A lone histidine sits among the small hydrophobic and charged side chains on one helical face of MopB, a molybdenum-pterin-binding protein from Pseudomonadota. That face was the target for a 124-residue nanobody.

Target sequence, possibly a single domain: MKSKVQFRLRIYRDESIAIGPGKIALLEAIAETGSISGAGRQLGMSYRRAWMLIDEMNRALASPAVNTATGGSHGGGTALTPVGEQLIKHYRAIESAARVAAAADISALTRLLAS

Starting nanobody: QVQLVESGGGSVQAGGSLRLSCAASGSTSSIFVMAWFRQAPGKGREGVAVISSGAYYADAVKGRFTISQDNAKNTLYLQMNSLKPEDTAMYYCAAQTLVRRRGGSSTYPDYDYWGQGTQVTVSS

A model of the two together, with the target as the first chain:
């Protein structure tokens, strides 16, 4: 059997998605690679796209999730702020809680899939 | 890196209690979710309880099991009361860390570190 269960939580601020799976994946990739360009390569997105998502995310937050550093020829380093770390931690904790608490319903739903 | 070591498993009669412990060592400051999983012979591994900002439980154990942490000792606990034969399984401690360890696929890929497990056997 090849089914996988994936949650795609989106949290809106007004009419815009403030927190969602794409932005969280980008934060995780920045944490793992140490740079926006490395995160972009890991996720298969352009550097410009990654910057636009970061800017959009930072504007939706009371404090920025990502700080950038002035860099040399390689584009400089990037670090998550404490806010960026909290975003990842809470987002993944919500998914973990849902998977455990709703396991019976998830199983019932997946049993409806063609075998 | 993080190491997780479970203890406290054993055999008990139905209706009894056990307390499992999971000692975390290494780069423990990066841990933000801890959980207990269990696996009965011939079955898939299933989540039992998760702790982060709150504590969350599978329906089958809600009201009987309590997950807790002692951050000063880097230790996770699972208090297991009113045990049933259906609770018989190998119990695993698992942790999610902020900087992910890349590896092969698994049923629970978000958990970067796992203990070796401790056996719980509940007889009728």
């Amino acid at each position: 059997m090849k089914s996988k269960v994936q949650f795609r939580l989106r949290i809106y601020r007004d009419e815009s998605i403030a927190i969602g799976p794409g932005k969280i994946a980008l934060l995780e990739a920045i944490a793992e690679t140490g740079s926006i360009s490395g995160a972009g390569r890991q996720l298969g997105m352009s550097y410009r796209r990654a910057w636009m998502l970061i800017d959009e995310m930072n504007r939706a937050l009371a404090s920025p999730a990502v700080n950038t550093a002035t860099g040399g020829s390689h584009g400089g380093g990037t670090a998550l702020t404490p806010v960026g770390e909290q975003l990842i931690k809470h987002y993944r904790a919500i998914e973990s809680a849902a998977r455990v608490a709703a396991a019976a319903d998830i199983s019932a739903l997946t049993r409806l899939l063609a075998s | 890196q993080v190491q997780l070591v479970e203890s406290g498993g054993g055999s008990v009669q139905a209706g009894g209690s056990l307390r499992l412990s999971c000692a975390a060592s290494g780069s423990t400051s990066s841990i933000f979710v801890m959980a207990w999983f269990r696996q009965a012979p011939g079955k898939g591994r299933e989540g039992v309880a998760v702790i982060s900002s709150g504590a969350y439980y599978a329906d089958a154990v809600k009201g009987r099991f309590t997950i807790s942490q002692d951050n000063a000792k880097n230790t996770l606990y699972l208090q297991m009361n009113s045990l049933k034969p259906e609770d018989t399984a190998m119990y695993y401690c698992a942790a999610q860390t902020l900087v992910r360890r890349r590896g092969g696929s698994s049923t629970y890929p978000d958990y970067d570190y796992w203990g070796q497990g401790t056996q719980v056997t509940v007889s009728s």

All structures were predicted, and every effect on binding was judged from those models rather than measured. Residues are numbered sequentially along each chain, not by an antibody scheme. Mutations were always in the nanobody, and each candidate was built on the best design so far, which I call the template.

Y56I in CDR2 and S106N in CDR3 were evaluated together, and the predicted effect on binding was strongly unfavorable. Y56 had rested against the target's A97, while S106 had no steady contact. The candidate could not be placed reliably on the target. Isoleucine may cover an alanine less well than a flat ring does, but either mutation could have been responsible.

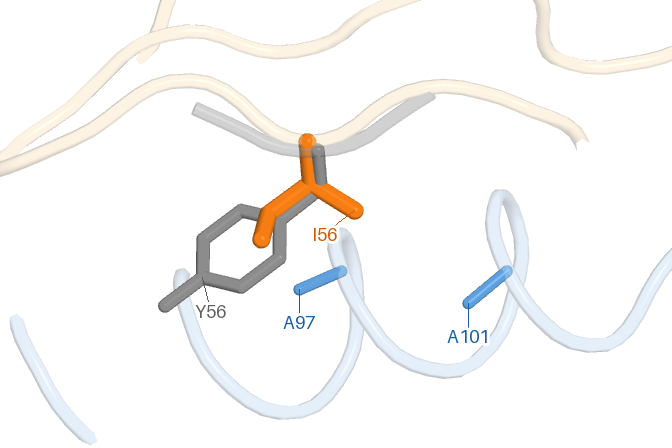
Y56I near the target's A97 and A101, with the old side chain in gray, the new one in orange and target residues in blue. Only one of the repeated predictions is pictured each time, with dashes for its possible hydrogen bonds; the description keeps to bonds found in a majority of the models.

Between the template and the CDR2 mutant S52Y, the better predicted binder was the mutant. Serine had only grazed the target's A93, whereas tyrosine lay against K89, H90 and A93. A ring can cover a lysine's hydrocarbon stem and a small methyl group, so it probably filled space that serine left empty. In CDR3, L98 also gained contact with the target's K89, and V99 with its A31. This became the template.

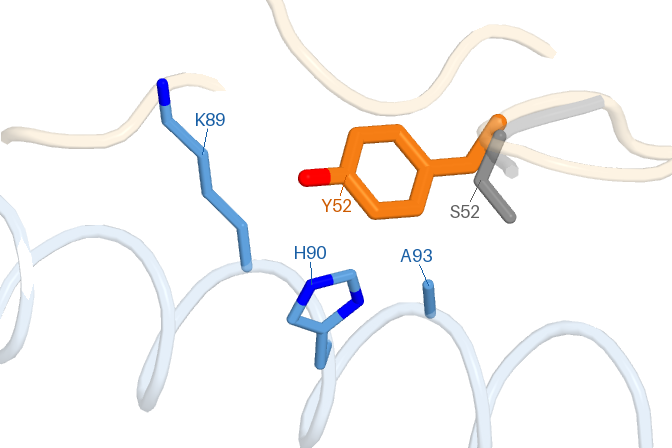
S52Y with the target's K89, H90 and A93.

Given A58T in CDR2 and Y108H in CDR3, the next candidate was expected to surpass the template. Threonine settled against the target's V100, which alanine had hardly reached, and position 108 made no steady contact either way. The added packing is a plausible cause, though neither mutation was tested alone. Both were carried forward.

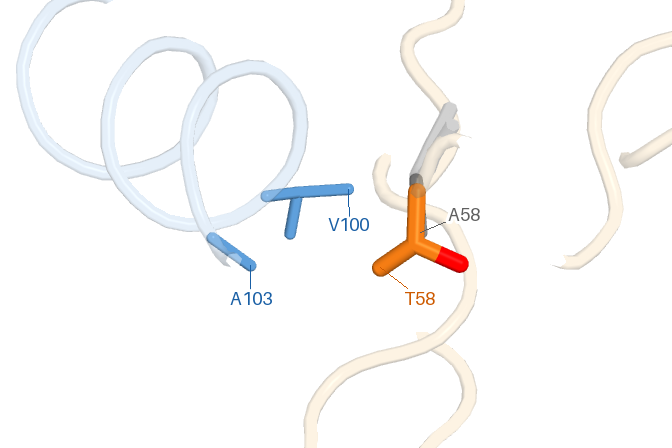
A58T with the target's V100 and A103.

For Y52L with V99N, the predicted effect was very unfavorable. In the template, Y52 now hydrogen-bonded to the target's H90 as well as packing there, and V99 leaned on the target's A31 and E32. No dependable pose emerged. Leucine cannot make that hydrogen bond and asparagine puts an amide in place of a hydrophobic contact, so both changes were suspects.

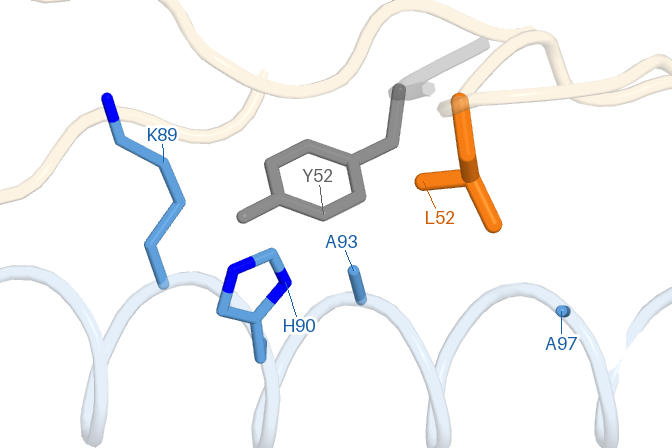
Y52L with the target's K89, H90, A93 and A97.

Set against a candidate carrying F32Y in CDR1 and S105G in CDR3, the template was by far the better predicted binder. The new tyrosine lay on the target's K89 and R92 just as phenylalanine had, and position 105 still had no steady contact. Elsewhere, Y52 lost its hydrogen bond to the target's H90, and the nanobody's R100 lost its salt bridge to E28 and its packing against E32. The local contacts did not explain this, though glycine may have loosened the loop.

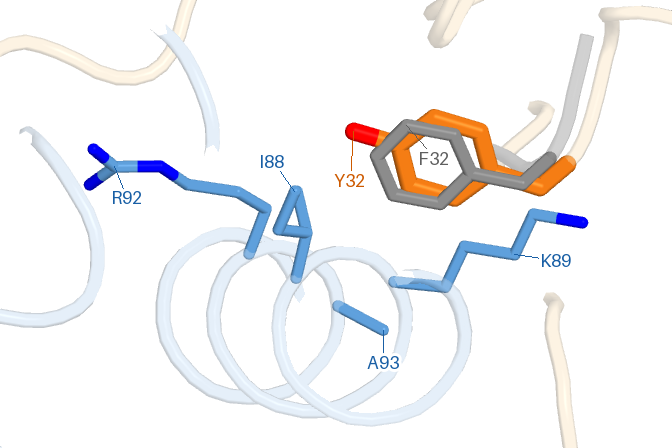
F32Y with the target's I88, K89, R92 and A93.

With D59Y in CDR2 and Q96E in CDR3, binding was expected to fall far short of the template's. Tyrosine made firmer contact with the target's A104, and glutamate kept glutamine's hydrogen bond to the target's S96. However, the bond from Y52 to the target's H90 disappeared, as did the contacts of L98 with K89 and V99 with E32. An extra negative charge may sit badly near the target's glutamates, but D59Y could also have been the cause.

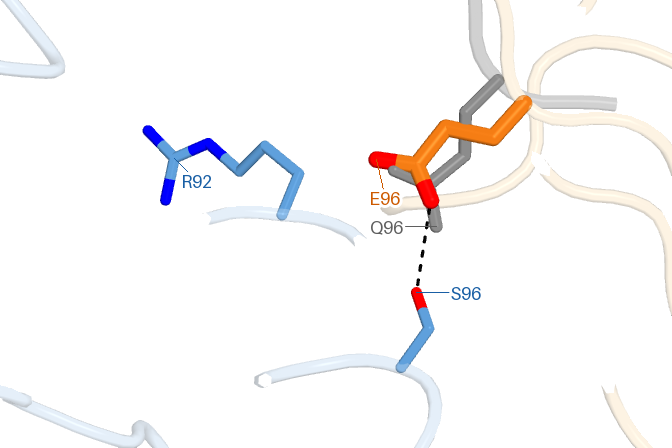
Q96E with the target's R92 and S96.

D110V in CDR3 was evaluated alone, and the prediction was unfavorable. The aspartate had been close to the like-charged E95 of the target but also formed a salt bridge with its R99. Valine removed both interactions and only brushed the target's E95, S96 and R99. Apparently it gave up the ion pair without gaining enough packing in this setting.

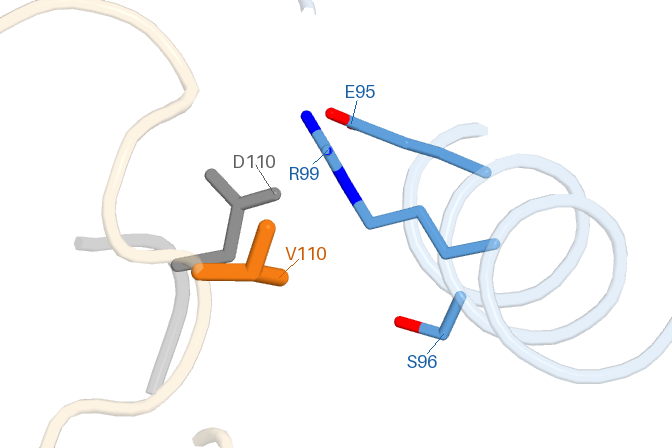
D110V with the target's E95, S96 and R99.

Of the template and the CDR3 mutant L98Q, the template was predicted to bind much better. Leucine had nestled against the target's I88 and the neighboring E85 and K89, and with glutamine the model found no convincing placement. The likely lesson is that this patch behaves as a hydrophobic one despite its charged residues, and suits a polar amide poorly.

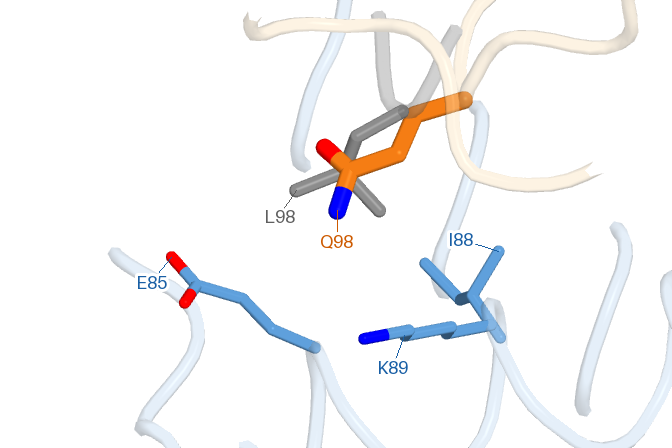
L98Q with the target's E85, I88 and K89.

Given the reversion Y52S, the candidate was expected to bind less well than the template. The ring's packing and its hydrogen bond to the target's H90 gave way to a faint touch on A93. The nanobody's R100 and R102 also lost their hold on the target's E32, suggesting that the tyrosine helped seat CDR3 as well.

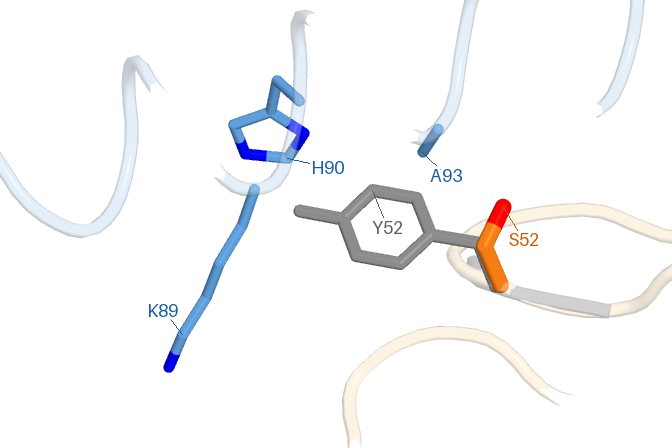
Y52S with the target's K89, H90 and A93.

The call on V50H with Y52Q, both in CDR2, was strongly unfavorable for predicted binding. V50 had sat against the target's S96 and V100, with Y52 covering the area around H90. The double mutant had no trustworthy pose. Histidine is bulkier and more polar than valine, and glutamine lacks tyrosine's flat surface, so either could have spoiled the fit.

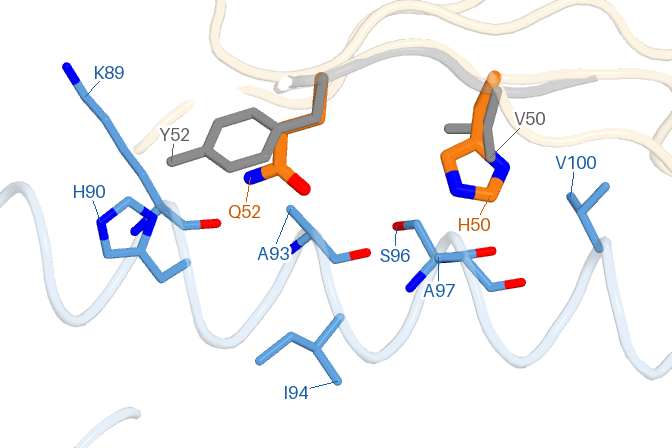
V50H and Y52Q laid onto the template's pose, with the target's K89, H90, A93, I94, S96, A97 and V100.

Between the template and S106Y, the template was much the stronger predicted binder. S106 had only skimmed the target's K2, yet the mutant could not be docked with any certainty. So slight a contact did not explain the result. Since the candidate containing S106N also fared badly, this part of CDR3 may need a small residue.

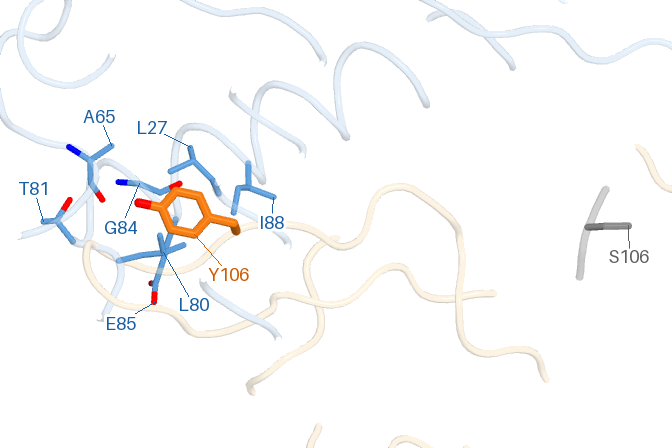
S106Y laid onto the template's pose, with the target's L27, A65, L80, T81, G84, E85 and I88.

With V50F alone, the candidate was expected to fall well below the template. Valine had fitted against the target's S96 and V100, and phenylalanine left the binding mode uncertain. As the mutation kept the position hydrophobic, size was the likelier problem, which would also fit the histidine result.

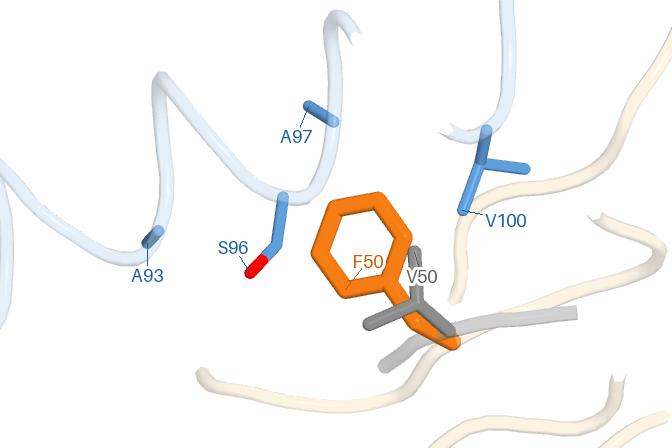
V50F with the target's A93, S96, A97 and V100.

F32L and V99T were assessed as a pair, with a very unfavorable prediction. F32 had lain across the target's K89 and R92, and V99 against its A31 and E32. No reliable complex was obtained. Leucine offers those long basic side chains no aromatic face, and threonine swaps a valine methyl for a hydroxyl, but their effects could not be separated.

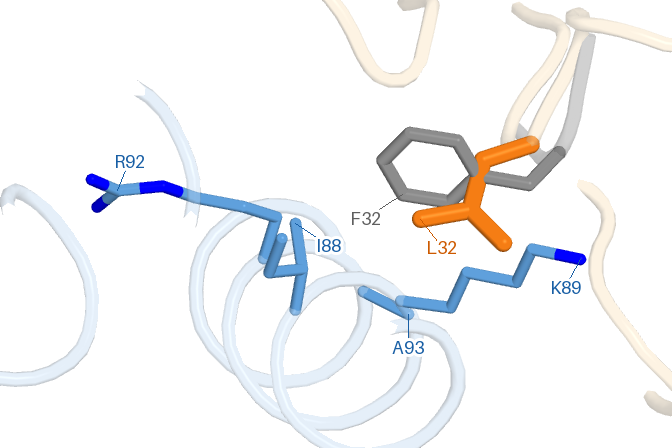
F32L laid onto the template's pose, with the target's I88, K89, R92 and A93.

Compared with Q96H, the template was the better predicted binder. Histidine lost the hydrogen bond to the target's S96 and made only glancing contact there and with R92. The nanobody's R100 and R102 also lost their salt bridges to the target's E28 and E32, respectively. The shorter, stiffer side chain may have reached no useful partner and shifted the loop.

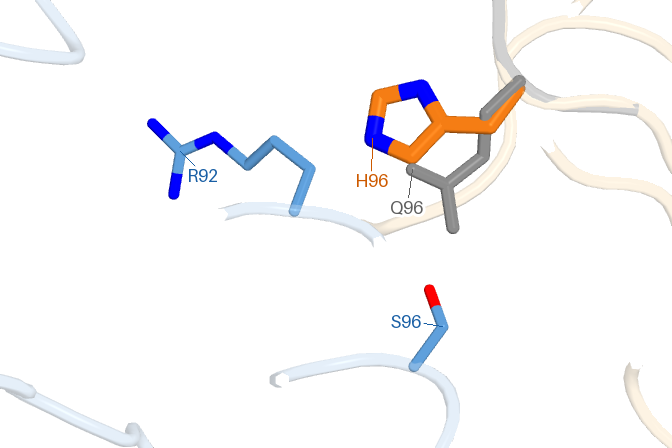
Q96H with the target's R92 and S96.

Given Q96R together with D110V, the candidate was expected to outdo the template. R96 traded the hydrogen bond to the target's S96 for a salt bridge with E28, despite lying near the target's positive R92. The nanobody's R100 gave up both its own bridge to E28 and its proximity to R92. V110, lacking aspartate's repulsion and salt bridge, now packed against the target's E95 and S96, while Y111 gained packing and a hydrogen bond at S96.

Because D110V alone had been unfavorable, the gain appeared to need the arginine, although Q96R was never tested by itself. Both mutations entered the template.

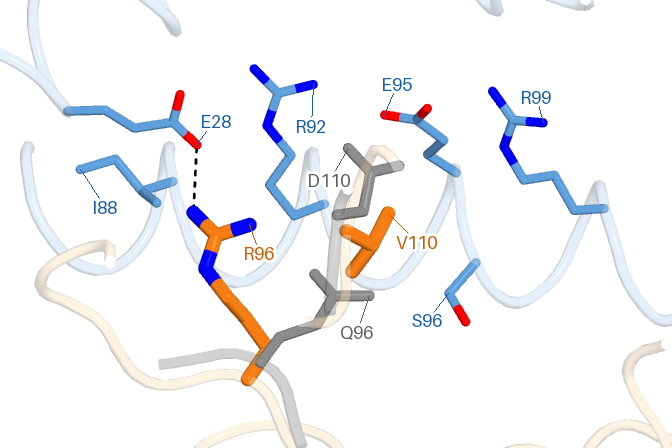
Q96R and D110V with the target's E28, I88, R92, E95, S96 and R99.

For Y52A with V110T, the predicted effect was strongly unfavorable. Y52 had been hydrogen-bonding to both the side chain and backbone of the target's H90, whereas alanine scarcely reached A93. T110 exchanged packing for a hydrogen bond to the target's R99, and Y111 lost its contacts with S96. T58 regained contact with the target's V100, evidently without compensating. Losing the ring probably mattered, as in the serine reversion, but V110T may have contributed.

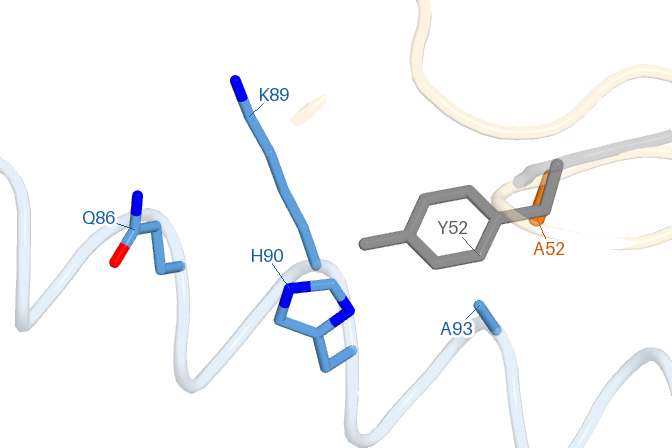
Y52A with the target's Q86, K89, H90 and A93.

The best design overall carried S52Y, A58T, Q96R, Y108H and D110V. It had a confidently modelled interface and was predicted to bind far better than the starting nanobody.

Final sequence: QVQLVESGGGSVQAGGSLRLSCAASGSTSSIFVMAWFRQAPGKGREGVAVIYSGAYYTDAVKGRFTISQDNAKNTLYLQMNSLKPEDTAMYYCAARTLVRRRGGSSTHPVYDYWGQGTQVTVSS

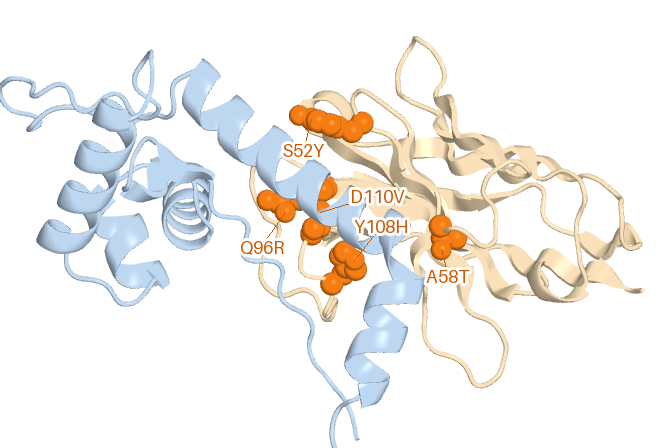
The final complex, with the target in pale blue, the nanobody in pale orange and side chains that differ from the start as orange spheres.

The predictions favored a binder that covers this helical face with well-fitted nonpolar side chains and offers arginines to its glutamates. The clearest preferences were for tyrosine at 52 against the target's K89, H90 and A93, leucine at 98 over its I88, and a compact valine at 50 against its S96 and V100. F32, Y56 and V99 also looked worth keeping, though they were only changed in pairs. Arginines at 96 and 102 paired with the target's E28 and E32, and valine at 110 was favored only alongside R96.

The models argued against removing the ring at 52, adding bulk at 50, making 98 polar or putting histidine at 96, and less firmly against an acid at 96 or a polar residue at 99. They also disfavored enlarging S106, even though it had almost no contact with the target.